The target is 2-amino-4-hydroxy-6-hydroxymethyldihydropteridine pyrophosphokinase, a bacterial enzyme of folate synthesis. Its binding site here spanned loops, strands and parts of helices, mixing aromatic and charged side chains.

Target sequence: MATACIGIGSNLGDRQAYCMDAIERLRAAGCVILKISSFIETEPWGLTDQPPFLNGAVLVETVLPPHDLLKLLLSVESSLGRIRTKPWGPRCIDLDILLYDSTVVESSELTIPHPLLHTRAFALEPLAEIVPDAVHPLLNKTIRELFREVHQ

Starting nanobody: QVKLEESGGGSVQAGGSLRLSCAASGHTFDDFVMGWFRQVPGKEREGVARIYVEVGYTWYADSVRDRFTISQDNAKNTVYLQMNSLKLEDTAIYYCTLALAFFSKPTEDDYVWGQGTQVTVSS

All structures and changes in binding described here were computed, and none was measured. Numbering runs sequentially along each chain, without an antibody scheme. Every mutation was made in the binder, on the best design so far, called the template.

## Mutant 1

Y57E+K105S+D110Q changed Y57, which touched target E106 and P115; K105, which lay against target E109; and D110, which salt-bridged target R84. With these mutations, predicted affinity fell. No reliable pose emerged, but E57 may have repelled target E106, and neutral Q110 could not keep the salt bridge.

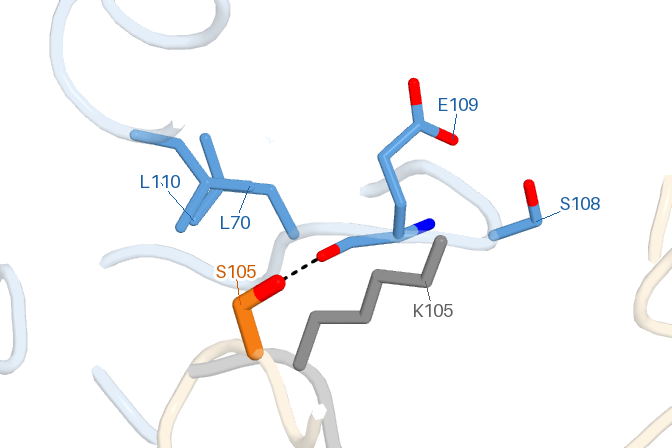
K105S, with the old side chain in gray, the new one in orange, and target L70, S108, E109 and L110 in blue. Dashes in these pictures mark polar contacts in a single prediction; the description keeps to bonds found in a majority of the models.

## Mutant 2

A101R+S104I+K105R altered CDR3, where A101 touched target H114 and L116, S104 hydrogen-bonded to target D96 and I97, and K105 met target E109. The prediction made binding far weaker. The pose was uncertain, though isoleucine lacks serine's hydroxyl and arginine may have crowded position 101.

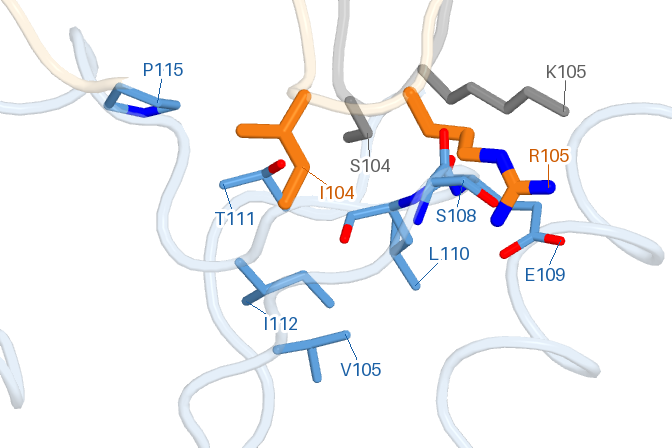
S104I and K105R laid onto the template's pose, near target E109, L110 and T111.

## Mutant 3

A99T+F102N+T107N removed a ring that rested on target W45 and F122; A99 and T107 only grazed target W88 and R84, respectively. Engineered into the template, these mutations loosened modelled binding. Without a dependable pose, lost aromatic packing was only a plausible explanation.

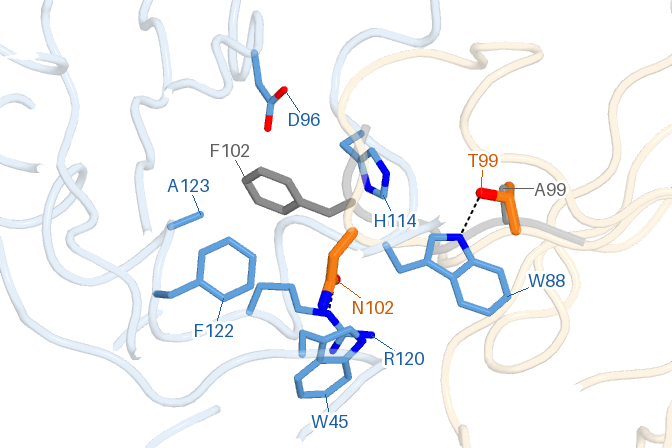
F102N and A99T with target W45, W88 and F122.

## Mutant 4

Y57D+S104D replaced the hydrogen-bond partner of target E106 in CDR2, and that of target D96 and I97 in CDR3. Set against the template, this mutant was a far weaker predicted binder. Its contacts were unresolved, but placing two carboxylates near acidic target residues probably caused repulsion.

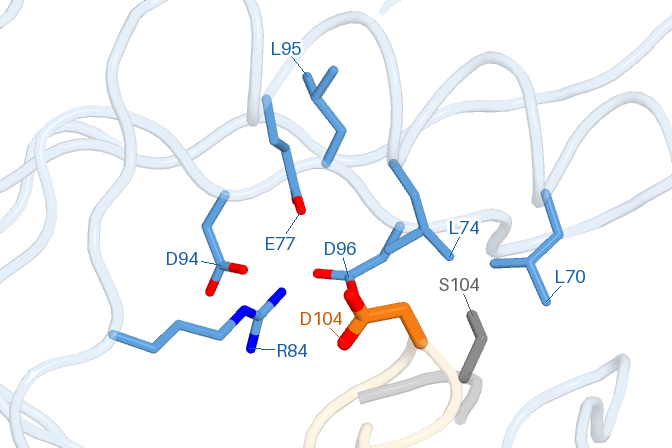
S104D with target E77, D94 and D96.

## Mutant 5

F29L+Y52V+S104Y changed S104 along with two aromatics: F29 of CDR1, against target G46 and W88, and Y52 of CDR2, against target H114 and P115. Following these mutations, the nanobody was expected to bind far less tightly. It could not be placed reliably, so lost packing and added bulk remained possible causes.

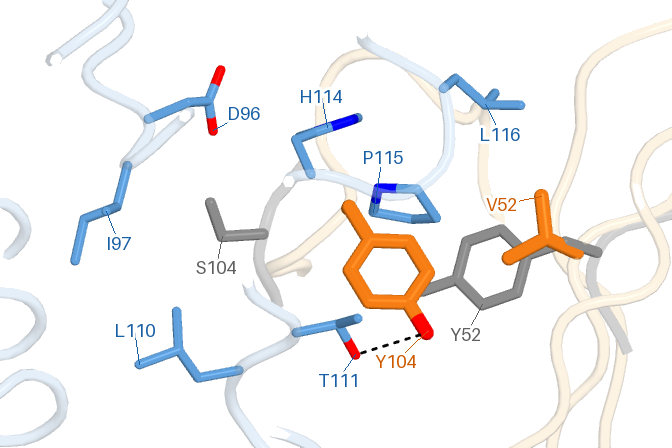
S104Y and Y52V with target D96, I97, H114 and P115.

## Mutant 6

Y52A+F102W+S104R trimmed the ring beside target P115, enlarged the one beside target W45 and F122, and replaced the serine bonded to target D96 and I97. Predicted engagement faded sharply. With no trustworthy pose, the three effects could not be separated.

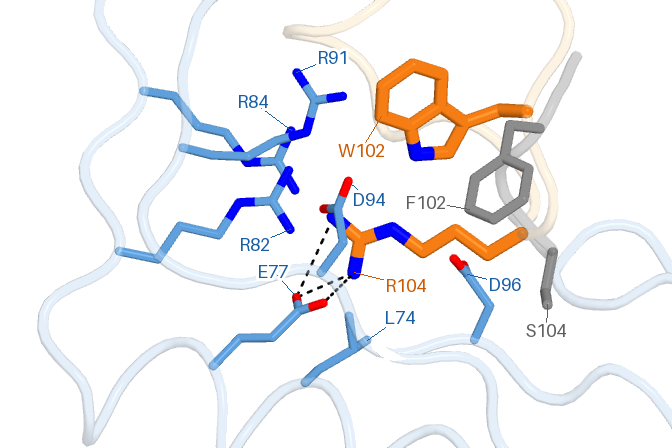
S104R and F102W with target E77, R82, D94 and D96.

## Mutant 7

A99H+S104N+D110Y changed A99, which brushed target W88; S104, bonded to target D96 and I97; and D110, paired with target R84. With this combination, computed affinity dropped steeply. The new contacts were uncertain, although losing the charge at 110 may have contributed.

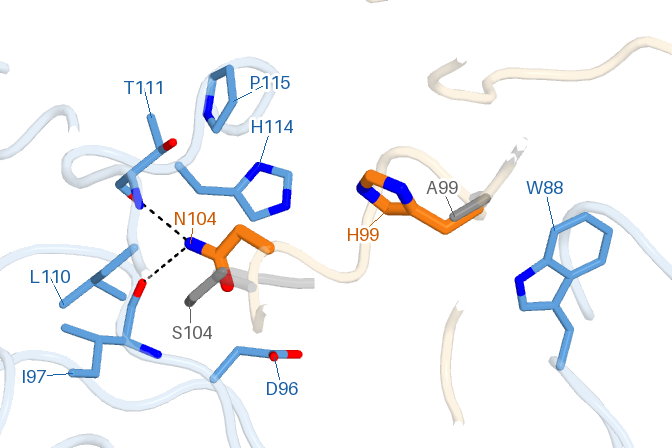
S104N and A99H with target W88, D96 and I97.

## Mutant 8

R50S+F102D+F103L replaced R50, which hydrogen-bonded to the backbone of target S107 and S108; F102, against target W45 and F122; and F103, whose backbone bonded to target H114. In the prediction, binding became much weaker. No pose was convincing, but serine probably lacked arginine's reach, and aspartate would suit an aromatic patch poorly.

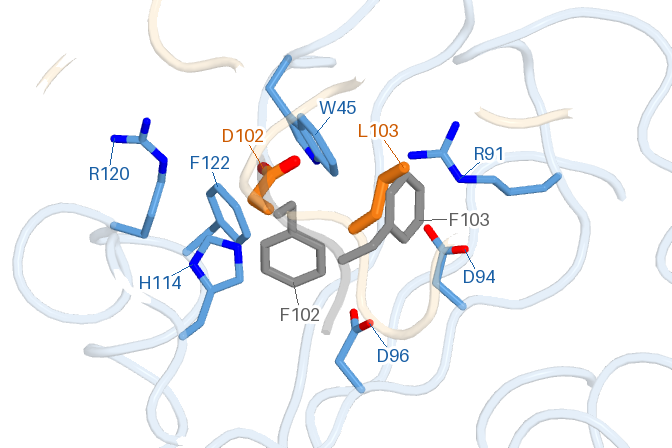
F103L and F102D laid onto the template's pose, near target W45, D94, H114 and F122.

## Mutant 9

F29S+L100V+D110W altered F29 and L100, both against target G46 and W88, and D110, the partner of target R84. Built into the template, the set greatly loosened predicted binding. The pose was again unsettled; reduced hydrophobic contact and a lost salt bridge were plausible causes.

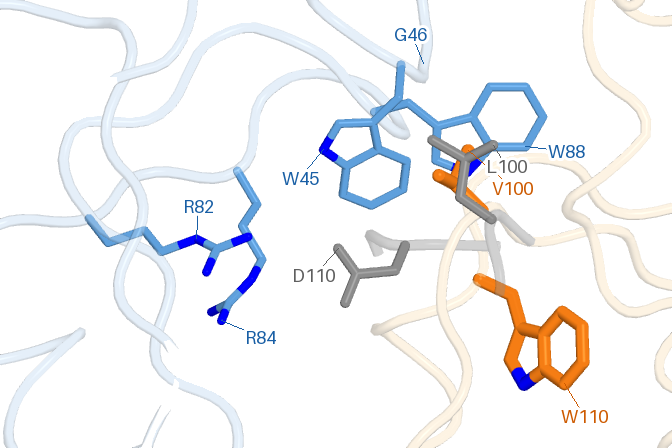
L100V and D110W laid onto the template's pose, near target W45, R84 and W88.

## Mutant 10

L100D+F102Y+D110E changed L100, against target W45, G46 and W88; F102, against target W45 and F122; and D110, paired with target R84. Compared with the template, still the starting nanobody, this was a stronger predicted binder, and all three mutations were carried forward.

D100 stayed against target W88 and gained a salt bridge to target R91. Y102 kept the aromatic contacts, while the longer E110 reached both target R82 and R84. Better charge pairing with this basic patch probably outweighed packing lost elsewhere, at target H114 and L116.

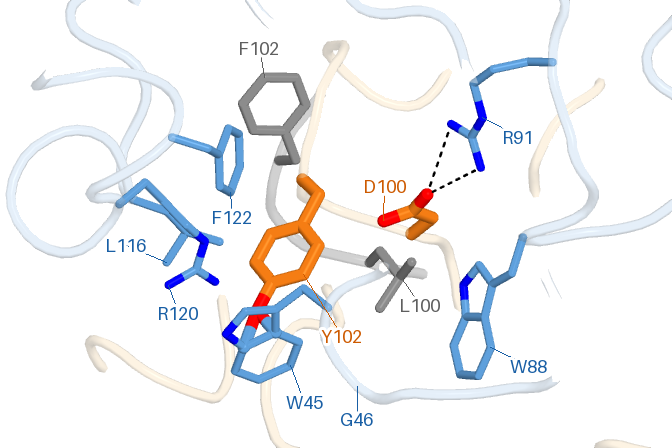
F102Y and L100D with target W45, W88, R91 and F122.

## Mutant 11

Y52R+Y102V+D109R replaced Y52, against target P115; Y102, against target W45 and F122; and D109, which skimmed target R84. Afterwards, the nanobody was predicted to bind much less tightly. No firm pose was found, but valine may have underfilled the aromatic site, and R109 may have repelled target R84.

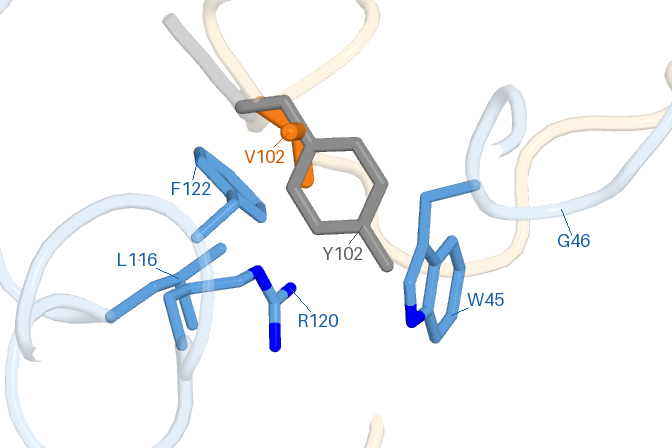
Y102V laid onto the template's pose, near target W45, L116 and F122.

## Mutant 12

Y102W+F103R+S104N changed consecutive CDR3 residues. In the template, Y102 met target W45 and F122, F103 lay against target D94, and S104 now only grazed target D96 and H114. Modelled engagement intensified greatly, and this mutant became the template.

W102 kept the aromatic contacts and added target L98, H114, L116, R120 and A123. R103 salt-bridged target E77, D94 and D96, despite the nearby positive charge of target R82. N104 nestled against target L70 and L110 and hydrogen-bonded to target D96 and I97. Fuller packing and complementary charge probably both helped. W102 and N104 had each appeared in much poorer mutants, so a combination's result need not apply to each of its mutations.

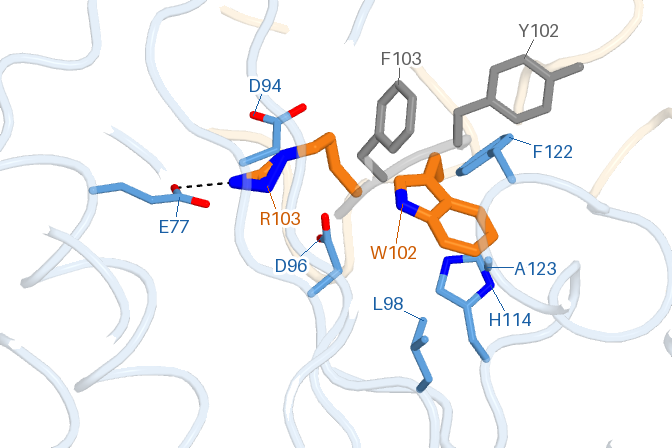
Y102W and F103R with target E77, D94, D96, H114 and F122.

## Mutant 13

D31S+A99Q+N104G changed D31 of CDR1, salt-bridged to target R120; A99, which brushed target W88; and N104, lodged among target L70, D96, I97 and L110. With these mutations, predicted affinity declined.

The pose shifted. S31 hydrogen-bonded to target W45, Q99 and G104 scarcely reached target W88, and binder D100 lost its bridge to target R91. Removing the asparagine side chain may have unseated CDR3, though its effect was not isolated.

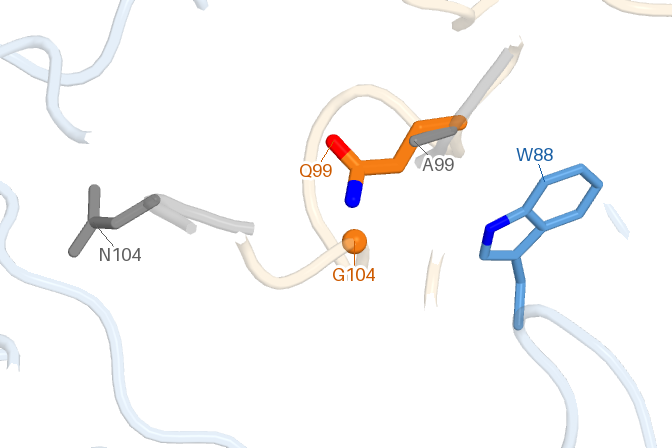
N104G and A99Q near target W88, with the template laid onto the new pose.

## Mutant 14

F29I+Y57R replaced F29, against target G46, L47 and W88, and Y57, which hydrogen-bonded to target E106 and touched target T111 and P115. The prediction made binding stronger, and both mutations were kept.

I29 had no lasting target contact. R57 salt-bridged target E106 and hydrogen-bonded to the backbone of target I112 and P113. These bonds probably drove the gain, consistent with the poorer mutants carrying acids at 57, although Y57R was never tried alone. Binder D100 and W102 lost contacts with target W45.

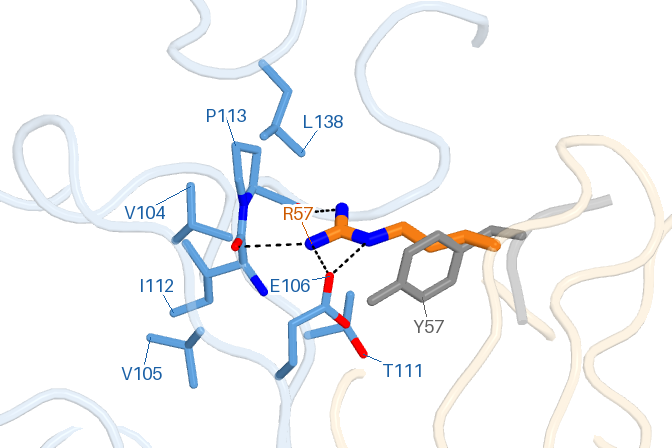
Y57R with target E106, T111, I112 and P113.

## Mutant 15

R50L+L98G changed R50 of CDR2, hydrogen-bonded to target S107, S108 and T111, and the binder's L98, which rested on target W88. Introduced into the template, the pair greatly loosened computed binding. L50 hardly reached target S108, and G98 only brushed target W88, suggesting that the lost hydrogen bonds, the lost packing or both mattered.

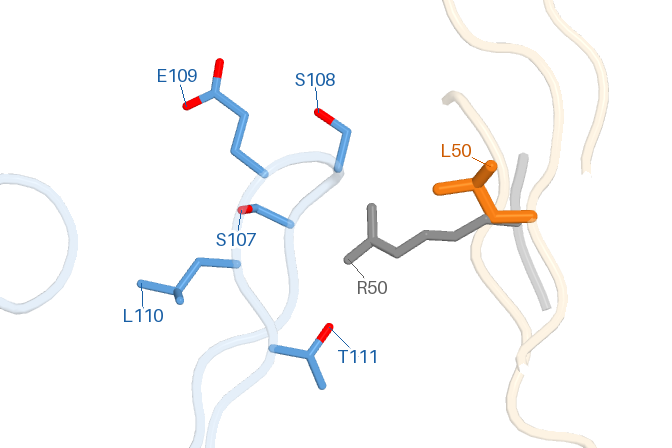
R50L with target S107, S108 and T111.

## The resulting design

Mutant 14 was the best overall, carrying F29I+Y57R+L100D+F102W+F103R+S104N+D110E. It was predicted to bind far better than the start, with a confidently modelled interface.

Final sequence: QVKLEESGGGSVQAGGSLRLSCAASGHTIDDFVMGWFRQVPGKEREGVARIYVEVGRTWYADSVRDRFTISQDNAKNTVYLQMNSLKLEDTAIYYCTLADAWRNKPTEDEYVWGQGTQVTVSS

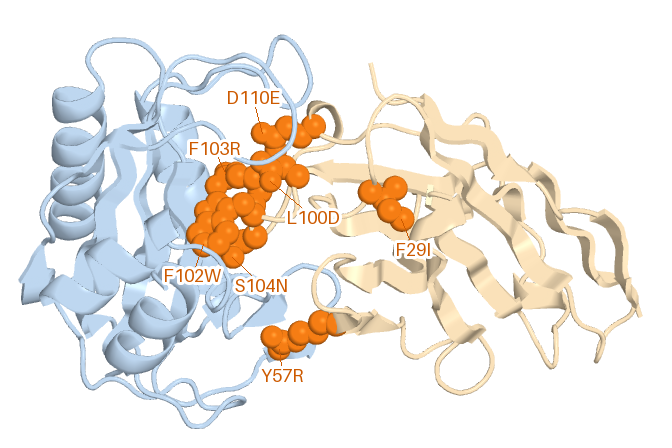
The final complex, with the target pale blue, the binder pale orange and side chains that differ from the start as orange spheres.

The predictions favored a CDR3 with a large aromatic at 102, against target H114, L116 and F122, flanked by charges matched to the target: arginine at 103 for its acidic E77, D94 and D96, and acids at 100 and 110 for its R91, R82 and R84. In that setting, asparagine suited 104, while binder L98 covered target W88. In CDR2, they favored arginines at 50 and 57, which bonded to the target stretch from E106 to P113.

They disfavored combinations with acids at 57 or 104, a nonaromatic residue at 102, bulky residues or glycine at 104, an uncharged residue at 110, or a shorter side chain at 50. Because every mutant carried several mutations, each of these preferences remained an inference.